# What makes a nanobody better against a bacterial universal stress protein?

The target is a universal stress protein from bacteria, possibly one domain of a longer chain. This family is known for helping cells cope with stress. The binder is a 125-residue nanobody (VHH), numbered straight along the chain rather than by an antibody scheme. Every structure here is a computed model, and every effect on binding comes from a model's scoring of the interface, so nothing was measured.

Target sequence: MLPVKRILVPTDFSEPAKAAFQTAVELARHFSSQLLLVHAVPPVPVPYEPMISPAPSFDITSYLQELINGSKQTLETYAREHVPPGVAATTSVSAGDPAFEILRLAQELEADLIVIATHGRGGWRRFLFGSVAEKVVREAECPVLVVHAPKSKGKDQAGQV

Starting nanobody: QVQLVETGGGLVQTGGSLRLSCKASGRTSRIRVMGWFRQAPGKERDFVAKIHLLVNITTYADSVKGRFTISRDNASNMVYLLMNNLKPEDTAVYYCAALEKATRRQREPSSYDYWGQGTQVTVSS

Computed backbone of the complex, before any changes:
Amino acid sequence: MLPVKRILVPTDFSEPAKAAFQTAVELARHFSSQLLLVHAVPPVPVPYEPMISPAPSFDITSYLQELINGSKQTLETYAREHVPPGVAATTSVSAGDPAFEILRLAQELEADLIVIATHGRGGWRRFLFGSVAEKVVREAECPVLVVHAPKSKGKDQAGQV
Amino acid sequence: QVQLVETGGGLVQTGGSLRLSCKASGRTSRIRVMGWFRQAPGKERDFVAKIHLLVNITTYADSVKGRFTISRDNASNMVYLLMNNLKPEDTAVYYCAALEKATRRQREPSSYDYWGQGTQVTVSS
């Protein structure tokens, strides 16, 4: 476990991901680790039907670039607002399947630890978000810390989902 | 195609300093990692240092930690190796290398896709 130099913490900006992020920050303070805060932009479905966006219909490359740029800005703002002084953090946005991108980035950035939530965005059913965490736990080549999502009881905006 | 050109090599006395530069040109947008390797006479090419171009994370061989610093210009495809407190054992041809698919072992020369021509560094006693 020591030294823990690089901690990769994926986020989809959900409340469970924020809990994992908070744990990763505490660990980074304790070990003087660098946080690698990452977000995977899901793949754009290949339209069999016309795109639902009013944007120009045939320039998927420009659409993806705008989506990635917006996600970069969102992630940078999140890091600026929530990473405390004295913790080194780096942000990275990539496009692709979240579990695959998390595993790839952990190898590419040589992460020593992945801190991930049990569930993520859109937790209508726990199995839907457990699949990313399950695949990461199964296939990661470094330790994975799985953070249990807190059950919200009348807090900011969380119900049990 | 990516072309790498090293500059800054030369002769220096023990304890001296040199700064190597590497410029990448061509289709560089897919490069993820740039690094420095060195090859002493009769030896294999050994890892020296590398930097990840998206996140600026650096890694060093144990033999150069604390003496060498790898850095890059944020706006350019330039990578630098500042070599301080040079020793005769640092005498070698220094190569810049670039890696596109960074899921491989990044300290092994066989993992790198592009190489410069090399620049000689000689450290005299």
């Amino acid at each position: 476990m020591l030294p823990v130099k690089r901690i990769l913490v994926p986020t989809d900006f959900s409340e469970p991901a924020k809990a994992a992020f908070q744990t990763a920050v505490e660990l980074a303070r304790h070990f003087s680790s660098q946080l690698l805060l990452v977000h995977a932009v899901p793949p754009v479905p290949v339209p069999y039907e016309p795109m639902i966006s009013p944007a120009p219909s045939f320039d998927i490359t420009s659409y993806l670039q705008e989506l990635i740029n917006g996600s970069k800005q969102t992630l940078e703002t999140y890091a600026r607002e929530h990473v405390p002084p004295g913790v080194a953090a780096t942000t990275s946005v990539s496009a692709g399947d979240p579990a695959f991108e998390i595993l790839r980035l952990a190898q590419e950035l040589e992460a020593d630890l992945i801190v991930i939530a049990t569930h993520g965005r859109g937790g209508w059913r726990r199995f839907l978000f457990g699949s990313v965490a399950e695949k990461v736990v199964r296939e990661a080549e470094c330790p994975v810390l799985v953070v249990h999502a807190p059950k919200s009881k009348g807090k900011d905006q969380a119900g049990q989902v | 195609q990516v072309q790498l050109v090293e500059t800054g090599g030369g002769l220096v006395q023990t304890g001296g300093s040199l700064r190597l530069s590497c410029k990448a040109s061509g289709r560089t947008s897919r490069i993820r990692v740039m690094g420095w390797f060195r090859q002493a006479p009769g030896k294999e090419r050994d890892f020296v240092a590398k930097i990840h171009l998206l996140v600026n994370i650096t890694t060093y061989a144990d033999s150069v930690k604390g003496r060498f610093t790898i850095s890059r210009d944020n706006a350019s495809n330039m990578v630098y190796l500042l070599m301080n407190n040079l020793k005769p054992e640092d005498t070698a041809v220094y190569y810049c290398a670039a890696l596109e698919k960074a899921t491989r072992r990044q300290r092994e020369p066989s993992s790198y896709d592009y190489w410069g021509q090399g620049t000689q560094v000689t450290v005299s006693s």

The site centres on a target helix running from E101 to L109, plus the loop just after it, E110 and A111. Beside it lie strand residues: R6, Q34, L36, T90, T91, S92 and S94. So the surface mixes acids (E101, E108, E110), bases (R6, R104) and a greasy patch around L36 and L109.

In the starting model, the binder's R32 (CDR1) formed a salt bridge with target E108, and K50 (CDR2) formed one with target E110. H52 hydrogen-bonded to E108, V55 and I57 covered the greasy patch, and A102 and Q106 (both CDR3) met E108.

Each trial was built on the template, meaning the best predicted design so far. The binder has an R104 of its own, so I say whose is meant each time.

## Trial 1: A102P

Carrying A102P, the binder was predicted to form a stronger interaction with the target than the template did. It became the new template.

A102 sits in CDR3, where its small side chain rested against target E108. Proline kept that contact. Nearby, the binder's R104 gained side-chain hydrogen bonds to the backbone of target A106 and A111. Proline is stiffer than alanine, so it may have steadied the loop in a useful shape.

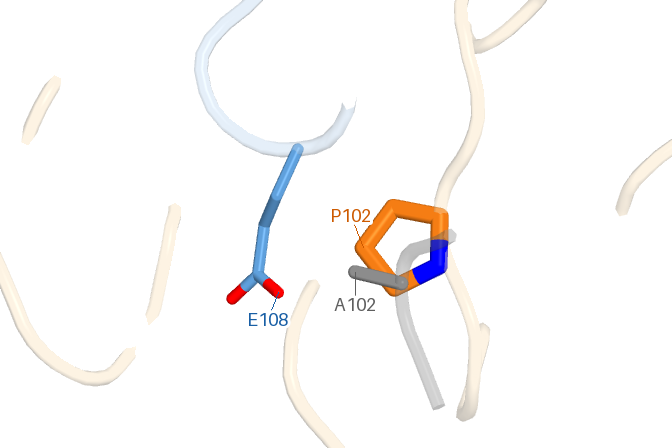
A102P in close-up, with the old side chain in gray, the new one in orange and target residue E108 in blue. The close-ups each come from a single predicted structure, whose polar contacts are dashed; only those that persist from model to model count as bonds in the text.

## Trial 2: K50Y + R104H

Looked at K50Y + R104H today. Predicted call: greatly reduces binding. The template stayed as it was.

In the template, the binder's K50 formed a salt bridge with target E110. Its R104 hydrogen-bonded to the backbone of A106 and A111 and to Q107, and also lay against Q107. With both edits in, the model could not place the binder reliably, so there are no new contacts to read. Tyrosine cannot replace lysine's positive charge, and histidine is shorter than arginine and mostly uncharged, which probably hurt. The trial can't divide the blame.

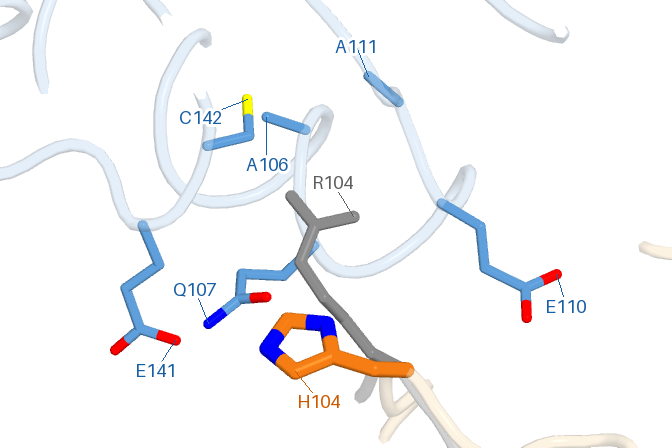
R104H, with the variant laid onto the earlier design's pose and target residues A106, Q107, E110, A111, E141 and C142 drawn.

## Trial 3: V55L + Q106N

According to the prediction, V55L + Q106N made the binder much worse at holding the target. The edits were dropped.

V55, in CDR2, had been nestled against target T90. Q106, in CDR3, used its side chain to hydrogen-bond to the backbone of E108 and also touched E110. The model again gave no dependable placement for the variant. Asparagine keeps glutamine's amide but is shorter, so it may have fallen short of E108. This pair alone doesn't show what the leucine did.

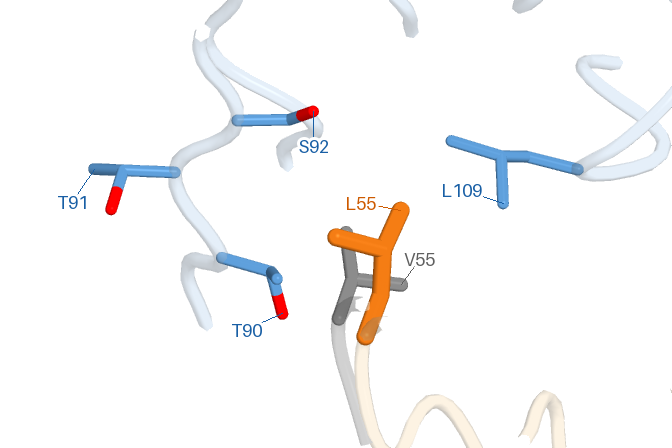
V55L in close-up, with target residues T90, T91, S92 and L109 drawn.

## Trial 4: Q106N

Carrying Q106N alone, the binder was predicted to form a weaker interaction than the template's. The template was kept.

The asparagine had no steady contact with the target, and the whole binder shifted. K50 lost its salt bridge with target E110, and the binder's R104 lost its hydrogen bonds to the backbone of A106 and A111. L54 settled against L109 and I57 against E110, but that did not make up the loss. The shorter side chain is the likely cause. Since the pair in trial 3 fell further than this, V55L probably did harm of its own.

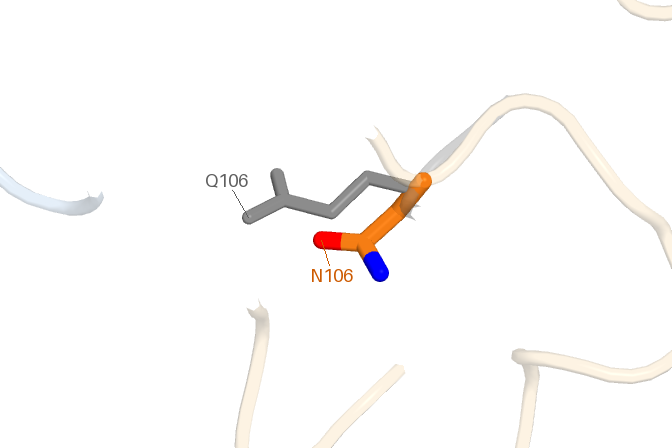
Q106N, with the old binder laid onto the new pose and no target residue close enough to be drawn.

## Trial 5: R32N + R104A

Looked at R32N + R104A today. Predicted call: greatly reduces binding. The template did not change.

R32, in CDR1, had formed a salt bridge with target E108. The binder's R104 was still making its hydrogen bonds to A106, A111 and Q107. The model found no trustworthy pose for the variant. Both edits remove a positive charge from a binder facing an acidic stretch of target, which fits the large predicted loss, though their shares can't be separated.

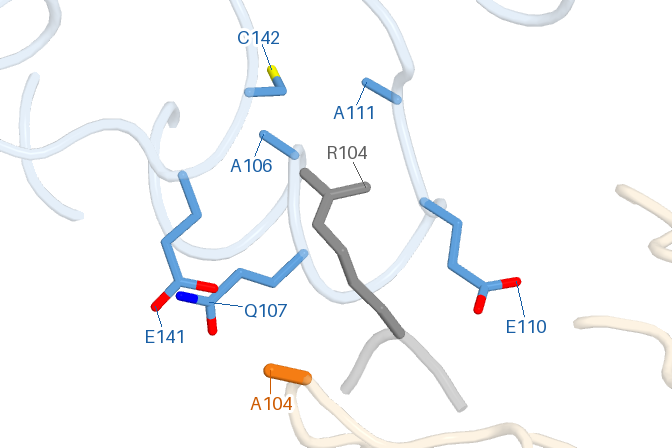
R104A in close-up, with target residues A106, Q107, E110, A111, E141 and C142 drawn.

## Trial 6: H52N + R104Y

According to the prediction, H52N + R104Y made the binder much worse at holding the target. Neither edit was carried forward.

H52, in CDR2, had hydrogen-bonded to target E108 and lain across E108 and L109. The binder's R104 had its usual set of contacts with A106, A111 and Q107. Once more the variant's pose was too uncertain to read. Tyrosine is large and polar but has no positive charge, so size alone probably doesn't replace arginine here. The part played by H52N is unknown.

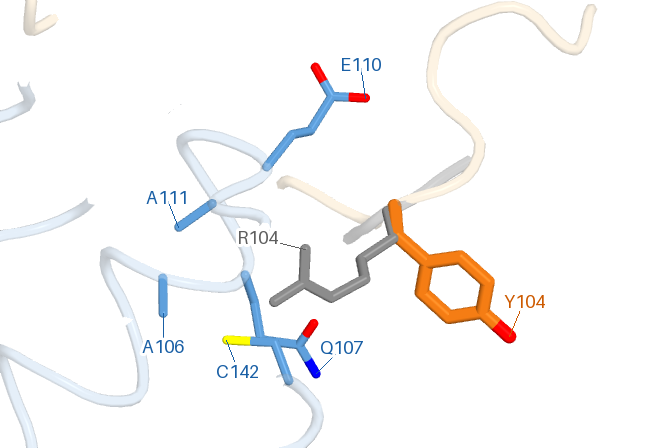
R104Y, with the variant laid onto the earlier design's pose and target residues A106, Q107, E110, A111 and C142 drawn.

## Trial 7: T59D + P102G

Carrying T59D + P102G, the binder was predicted to form a far weaker interaction than the template's. The template stood.

T59, in CDR2, had hydrogen-bonded to target R6. Aspartate lost that bond and sat near target E110, where two negative charges repel. At 102, glycine made only slight contact with E108, having no side chain to offer. The binder's R104 also lost its bond to the backbone of A106. Like charges near E110 are a plausible cause, but both edits may have contributed.

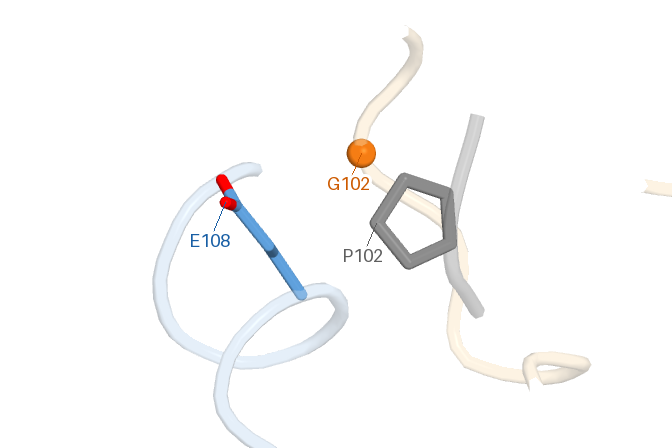
P102G in close-up, with target residue E108 drawn.

## Trial 8: L54E + T103R

Looked at L54E + T103R today. Predicted call: enhances binding. Both edits went into the new template.

L54, in CDR2, had no steady partner on the target. Glutamate there formed a salt bridge with target R104, although it also came near the acids E101 and E108. At 103, in CDR3, both the old threonine and the new arginine only grazed target Q107. The binder's own R104 now also lay against E110. The new salt bridge is the likeliest source of the gain, but T103R was never tested apart from it.

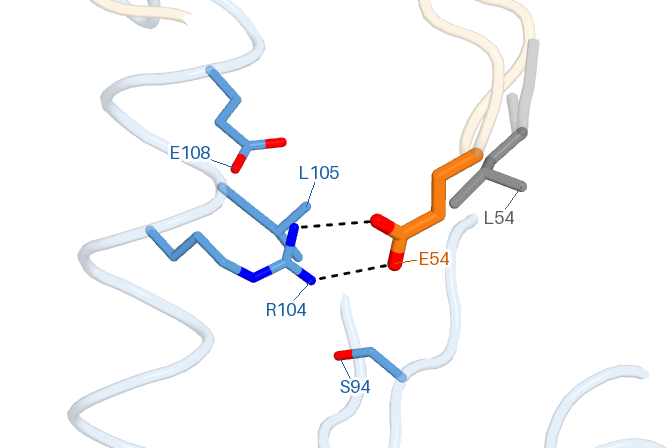
L54E in close-up, with target residues S94, R104, L105 and E108 drawn.

## Trial 9: T59E + Q106H

According to the prediction, T59E + Q106H made the binder much worse at holding the target. The template was unchanged.

As aspartate had, glutamate at 59 lost the hydrogen bond to target R6 and sat near E110. Histidine at 106 lost glutamine's bond to the backbone of E108 and only grazed E108 and E110. T58's backbone bond to R6 went too, as did the bond from the binder's R104 to the backbone of A106. Repulsion between the new acid and E110 probably contributed, alongside the loss at 106.

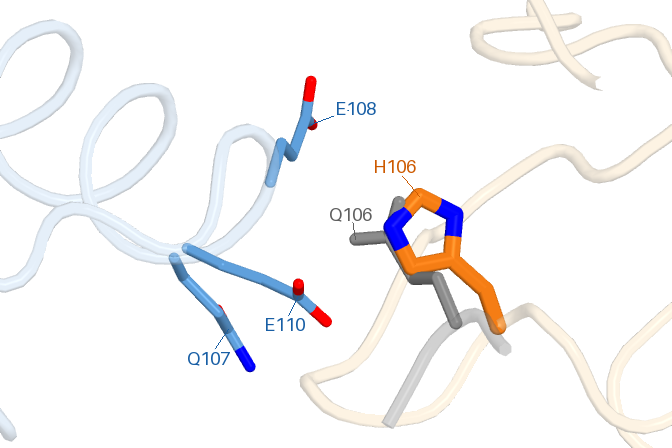
Q106H in close-up, with target residues Q107, E108 and E110 drawn.

## Trial 10: E54Y + I57Y

Carrying E54Y + I57Y, the binder was predicted to form a far weaker interaction than the template's. The template was kept.

Tyrosine at 54 gave up the salt bridge with target R104 and found no steady contact. I57 had been covering L36, T90 and L109. Tyrosine there reached R6, Q34 and L109 instead, and the hydrogen bonds from T58 and T59 to R6 disappeared. Tyrosine is much bulkier than isoleucine, so it may have pushed this edge of CDR2 away from R6.

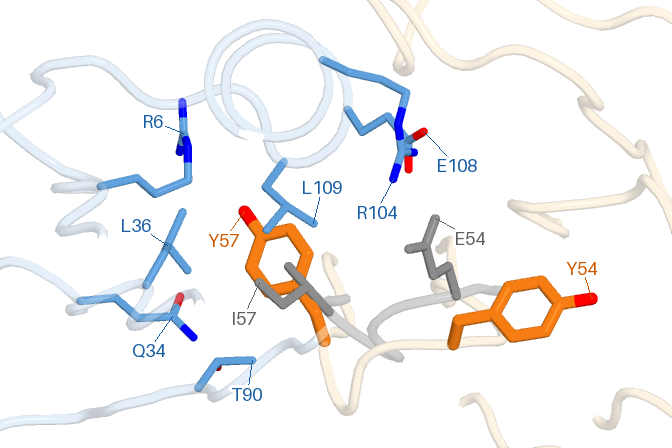
E54Y and I57Y in close-up, with target residues R6, Q34, L36, T90, R104, E108 and L109 drawn.

## Trial 11: I57V + R103D

Looked at I57V + R103D today. Predicted call: enhances binding. Both edits were carried into the new template.

Valine is slightly smaller than isoleucine. It touched R6 and L109 on the target and let go of L36 and T90. At 103, aspartate grazed Q107 just as arginine had. Neither change adds an obvious contact, so the contacts don't explain the gain, and the two edits can't be told apart.

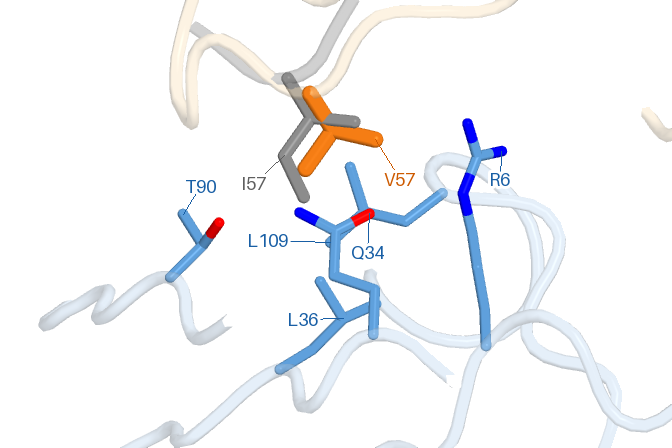
I57V in close-up, with target residues R6, Q34, L36, T90 and L109 drawn.

## Trial 12: V55I

According to the prediction, V55I made the binder worse at holding the target. The template stayed.

V55 lay against target S92 and L109, and isoleucine touched the same two residues. The contact list therefore doesn't account for the drop. Isoleucine is a little larger, and perhaps this spot has no room to spare.

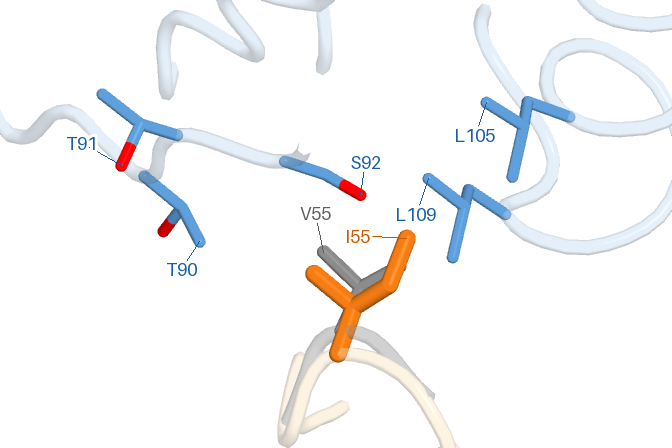
V55I in close-up, with target residues T90, T91, S92, L105 and L109 drawn.

## Trial 13: E54Y + V57T

Carrying E54Y + V57T, the binder was predicted to form a far weaker interaction than the template's. Both edits were set aside.

Tyrosine at 54 again lost the salt bridge with target R104 and gained nothing steady. Threonine at 57 is about valine's size but more polar. It gave up R6 and L109 for faint contact with Q34, L36 and T90, and V55 lost its hold on S92. The missing charge pair at 54 is a likely part of the loss, with 57 possibly adding to it.

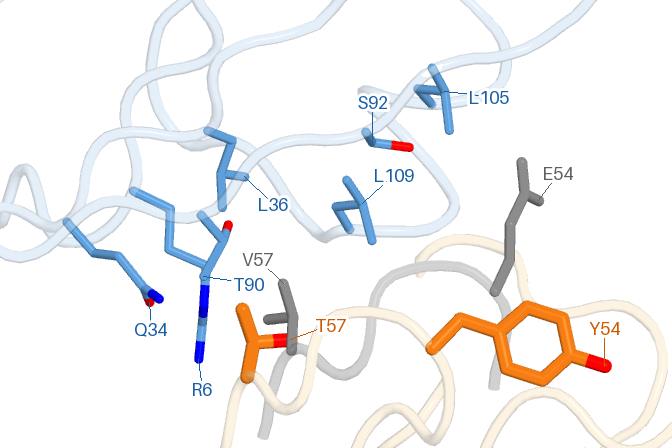
E54Y and V57T in close-up, with target residues R6, Q34, L36, T90, S92, L105 and L109 drawn.

## Trial 14: T58D + P102V

Looked at T58D + P102V today. Predicted call: greatly reduces binding. The template held.

T58 used its backbone to hydrogen-bond to target R6, and aspartate kept that bond. Valine at 102 still rested against E108, as proline had. The binder's R107 even gained a salt bridge with E110, while its R104 lost contact with that residue. These changes are too small to explain such a large predicted fall.

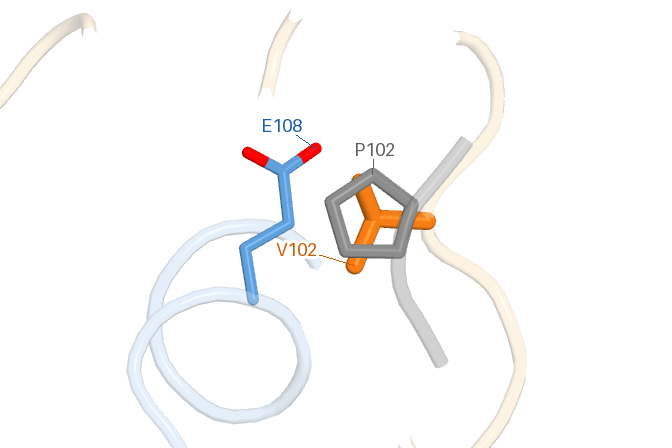
P102V in close-up, with target residue E108 drawn.

## Trial 15: D103Y

According to the prediction, D103Y made the binder worse at holding the target. The edit was not kept.

Aspartate had only grazed target Q107, whereas tyrosine lay firmly against it. Meanwhile the binder's neighbouring R104 lost its bond to the backbone of A106 and its contacts with Q107 and E110. The bulky ring probably took its contact at the arginine's expense.

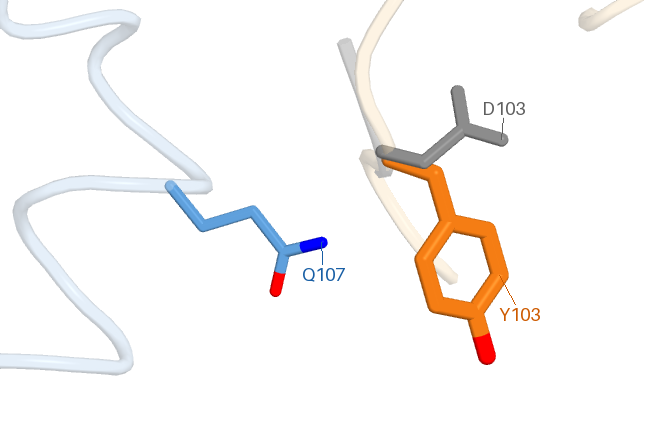
D103Y in close-up, with target residue Q107 drawn.

## Trial 16: V57I + P102A

Carrying V57I + P102A, the binder was predicted to form a weaker interaction than the template's. The template remained.

Both edits restored the starting residues. Isoleucine touched R6 and Q34 but not L109, and alanine still met E108. Elsewhere, E54 lost its salt bridge with target R104, and V55 lost S92. That lost charge pair may explain much of the drop, though not which edit caused it.

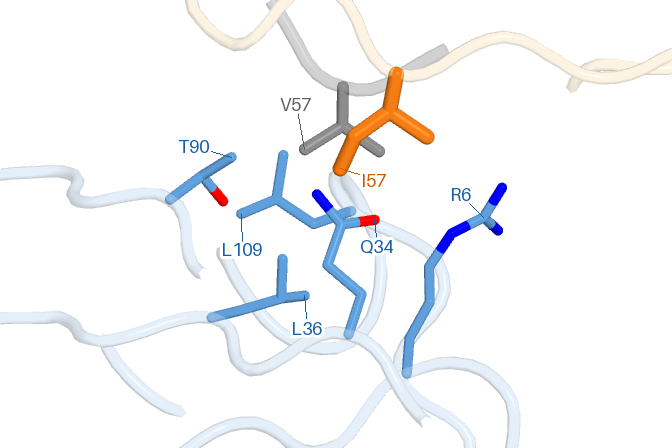
V57I in close-up, with target residues R6, Q34, L36, T90 and L109 drawn.

## Trial 17: R32K + T59V

Looked at R32K + T59V today. Predicted call: greatly reduces binding. The template was left alone.

Lysine at 32 kept the salt bridge with target E108. Valine at 59 touched R6 but could not hydrogen-bond to it through its side chain, and T58's backbone bond to R6 went as well. A new salt bridge from the binder's D62 to target K5 didn't compensate. Losing polarity at 59 is the likelier problem, but R32K can't be cleared.

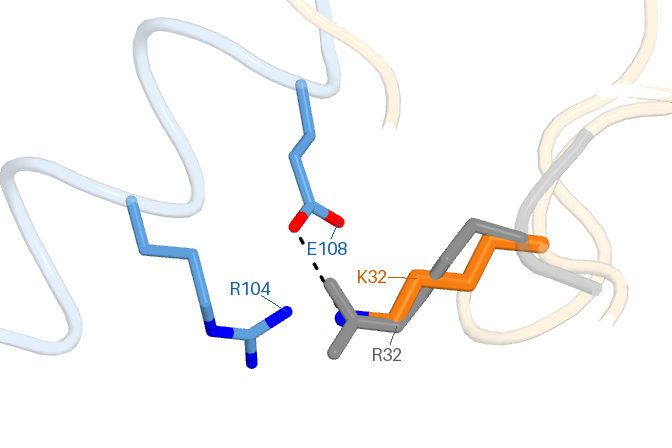
R32K in close-up, with target residues R104 and E108 drawn.

## The best design, and what this target wants

The overall best was the template set in trial 11. It differs from the start by L54E, I57V, A102P and T103D, and is predicted to bind far better.

Final nanobody: QVQLVETGGGLVQTGGSLRLSCKASGRTSRIRVMGWFRQAPGKERDFVAKIHLEVNVTTYADSVKGRFTISRDNASNMVYLLMNNLKPEDTAVYYCAALEKPDRRQREPSSYDYWGQGTQVTVSS

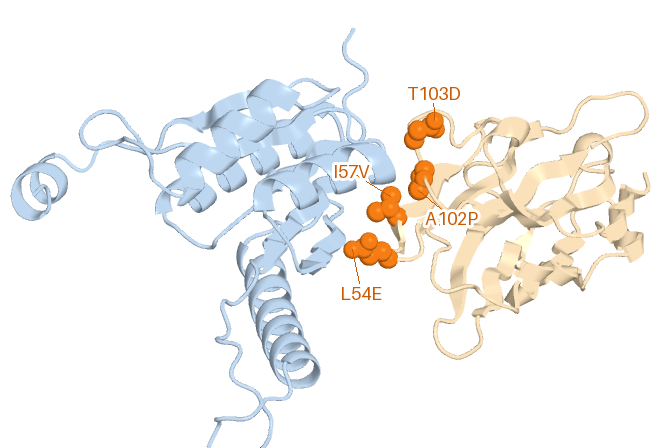
The whole final complex, with the target in pale blue, the binder in pale orange and the side chains that differ from the start as orange spheres.

The predictions favor a binder that matches the target's charges and stays compact over its greasy patch.

On the CDR3 side, they favor a long, positively charged arginine at 104, reaching the backbone of A106 and A111. Histidine, alanine and tyrosine all went with large losses, though always beside a second edit. Glutamine at 106 suits the backbone of E108; asparagine was worse on its own, and histidine fared badly in a pair. Proline at 102 helped on its own, while glycine, valine and alanine appeared only in losing pairs. Position 103 tolerates aspartate, but tyrosine there disturbed its neighbour.

In CDR2, an acid at 54 pairs with target R104, and tyrosine lost that twice, each time alongside a change at 57. Valine looks best at 55, where even isoleucine was worse. Valine also looks good at 57, with less certainty. Threonine at 59 should stay polar and uncharged: aspartate, glutamate and valine all came with large losses, again in pairs. T58 is best left alone, though the reason is unclear.

R32, K50 and H52 make sensible contacts with the acids E108 and E110, and no trial that changed them did well, but none tested them alone. Above all, avoid adding acids near E110, bulk at 55 or 103, and anything that costs the binder its R104.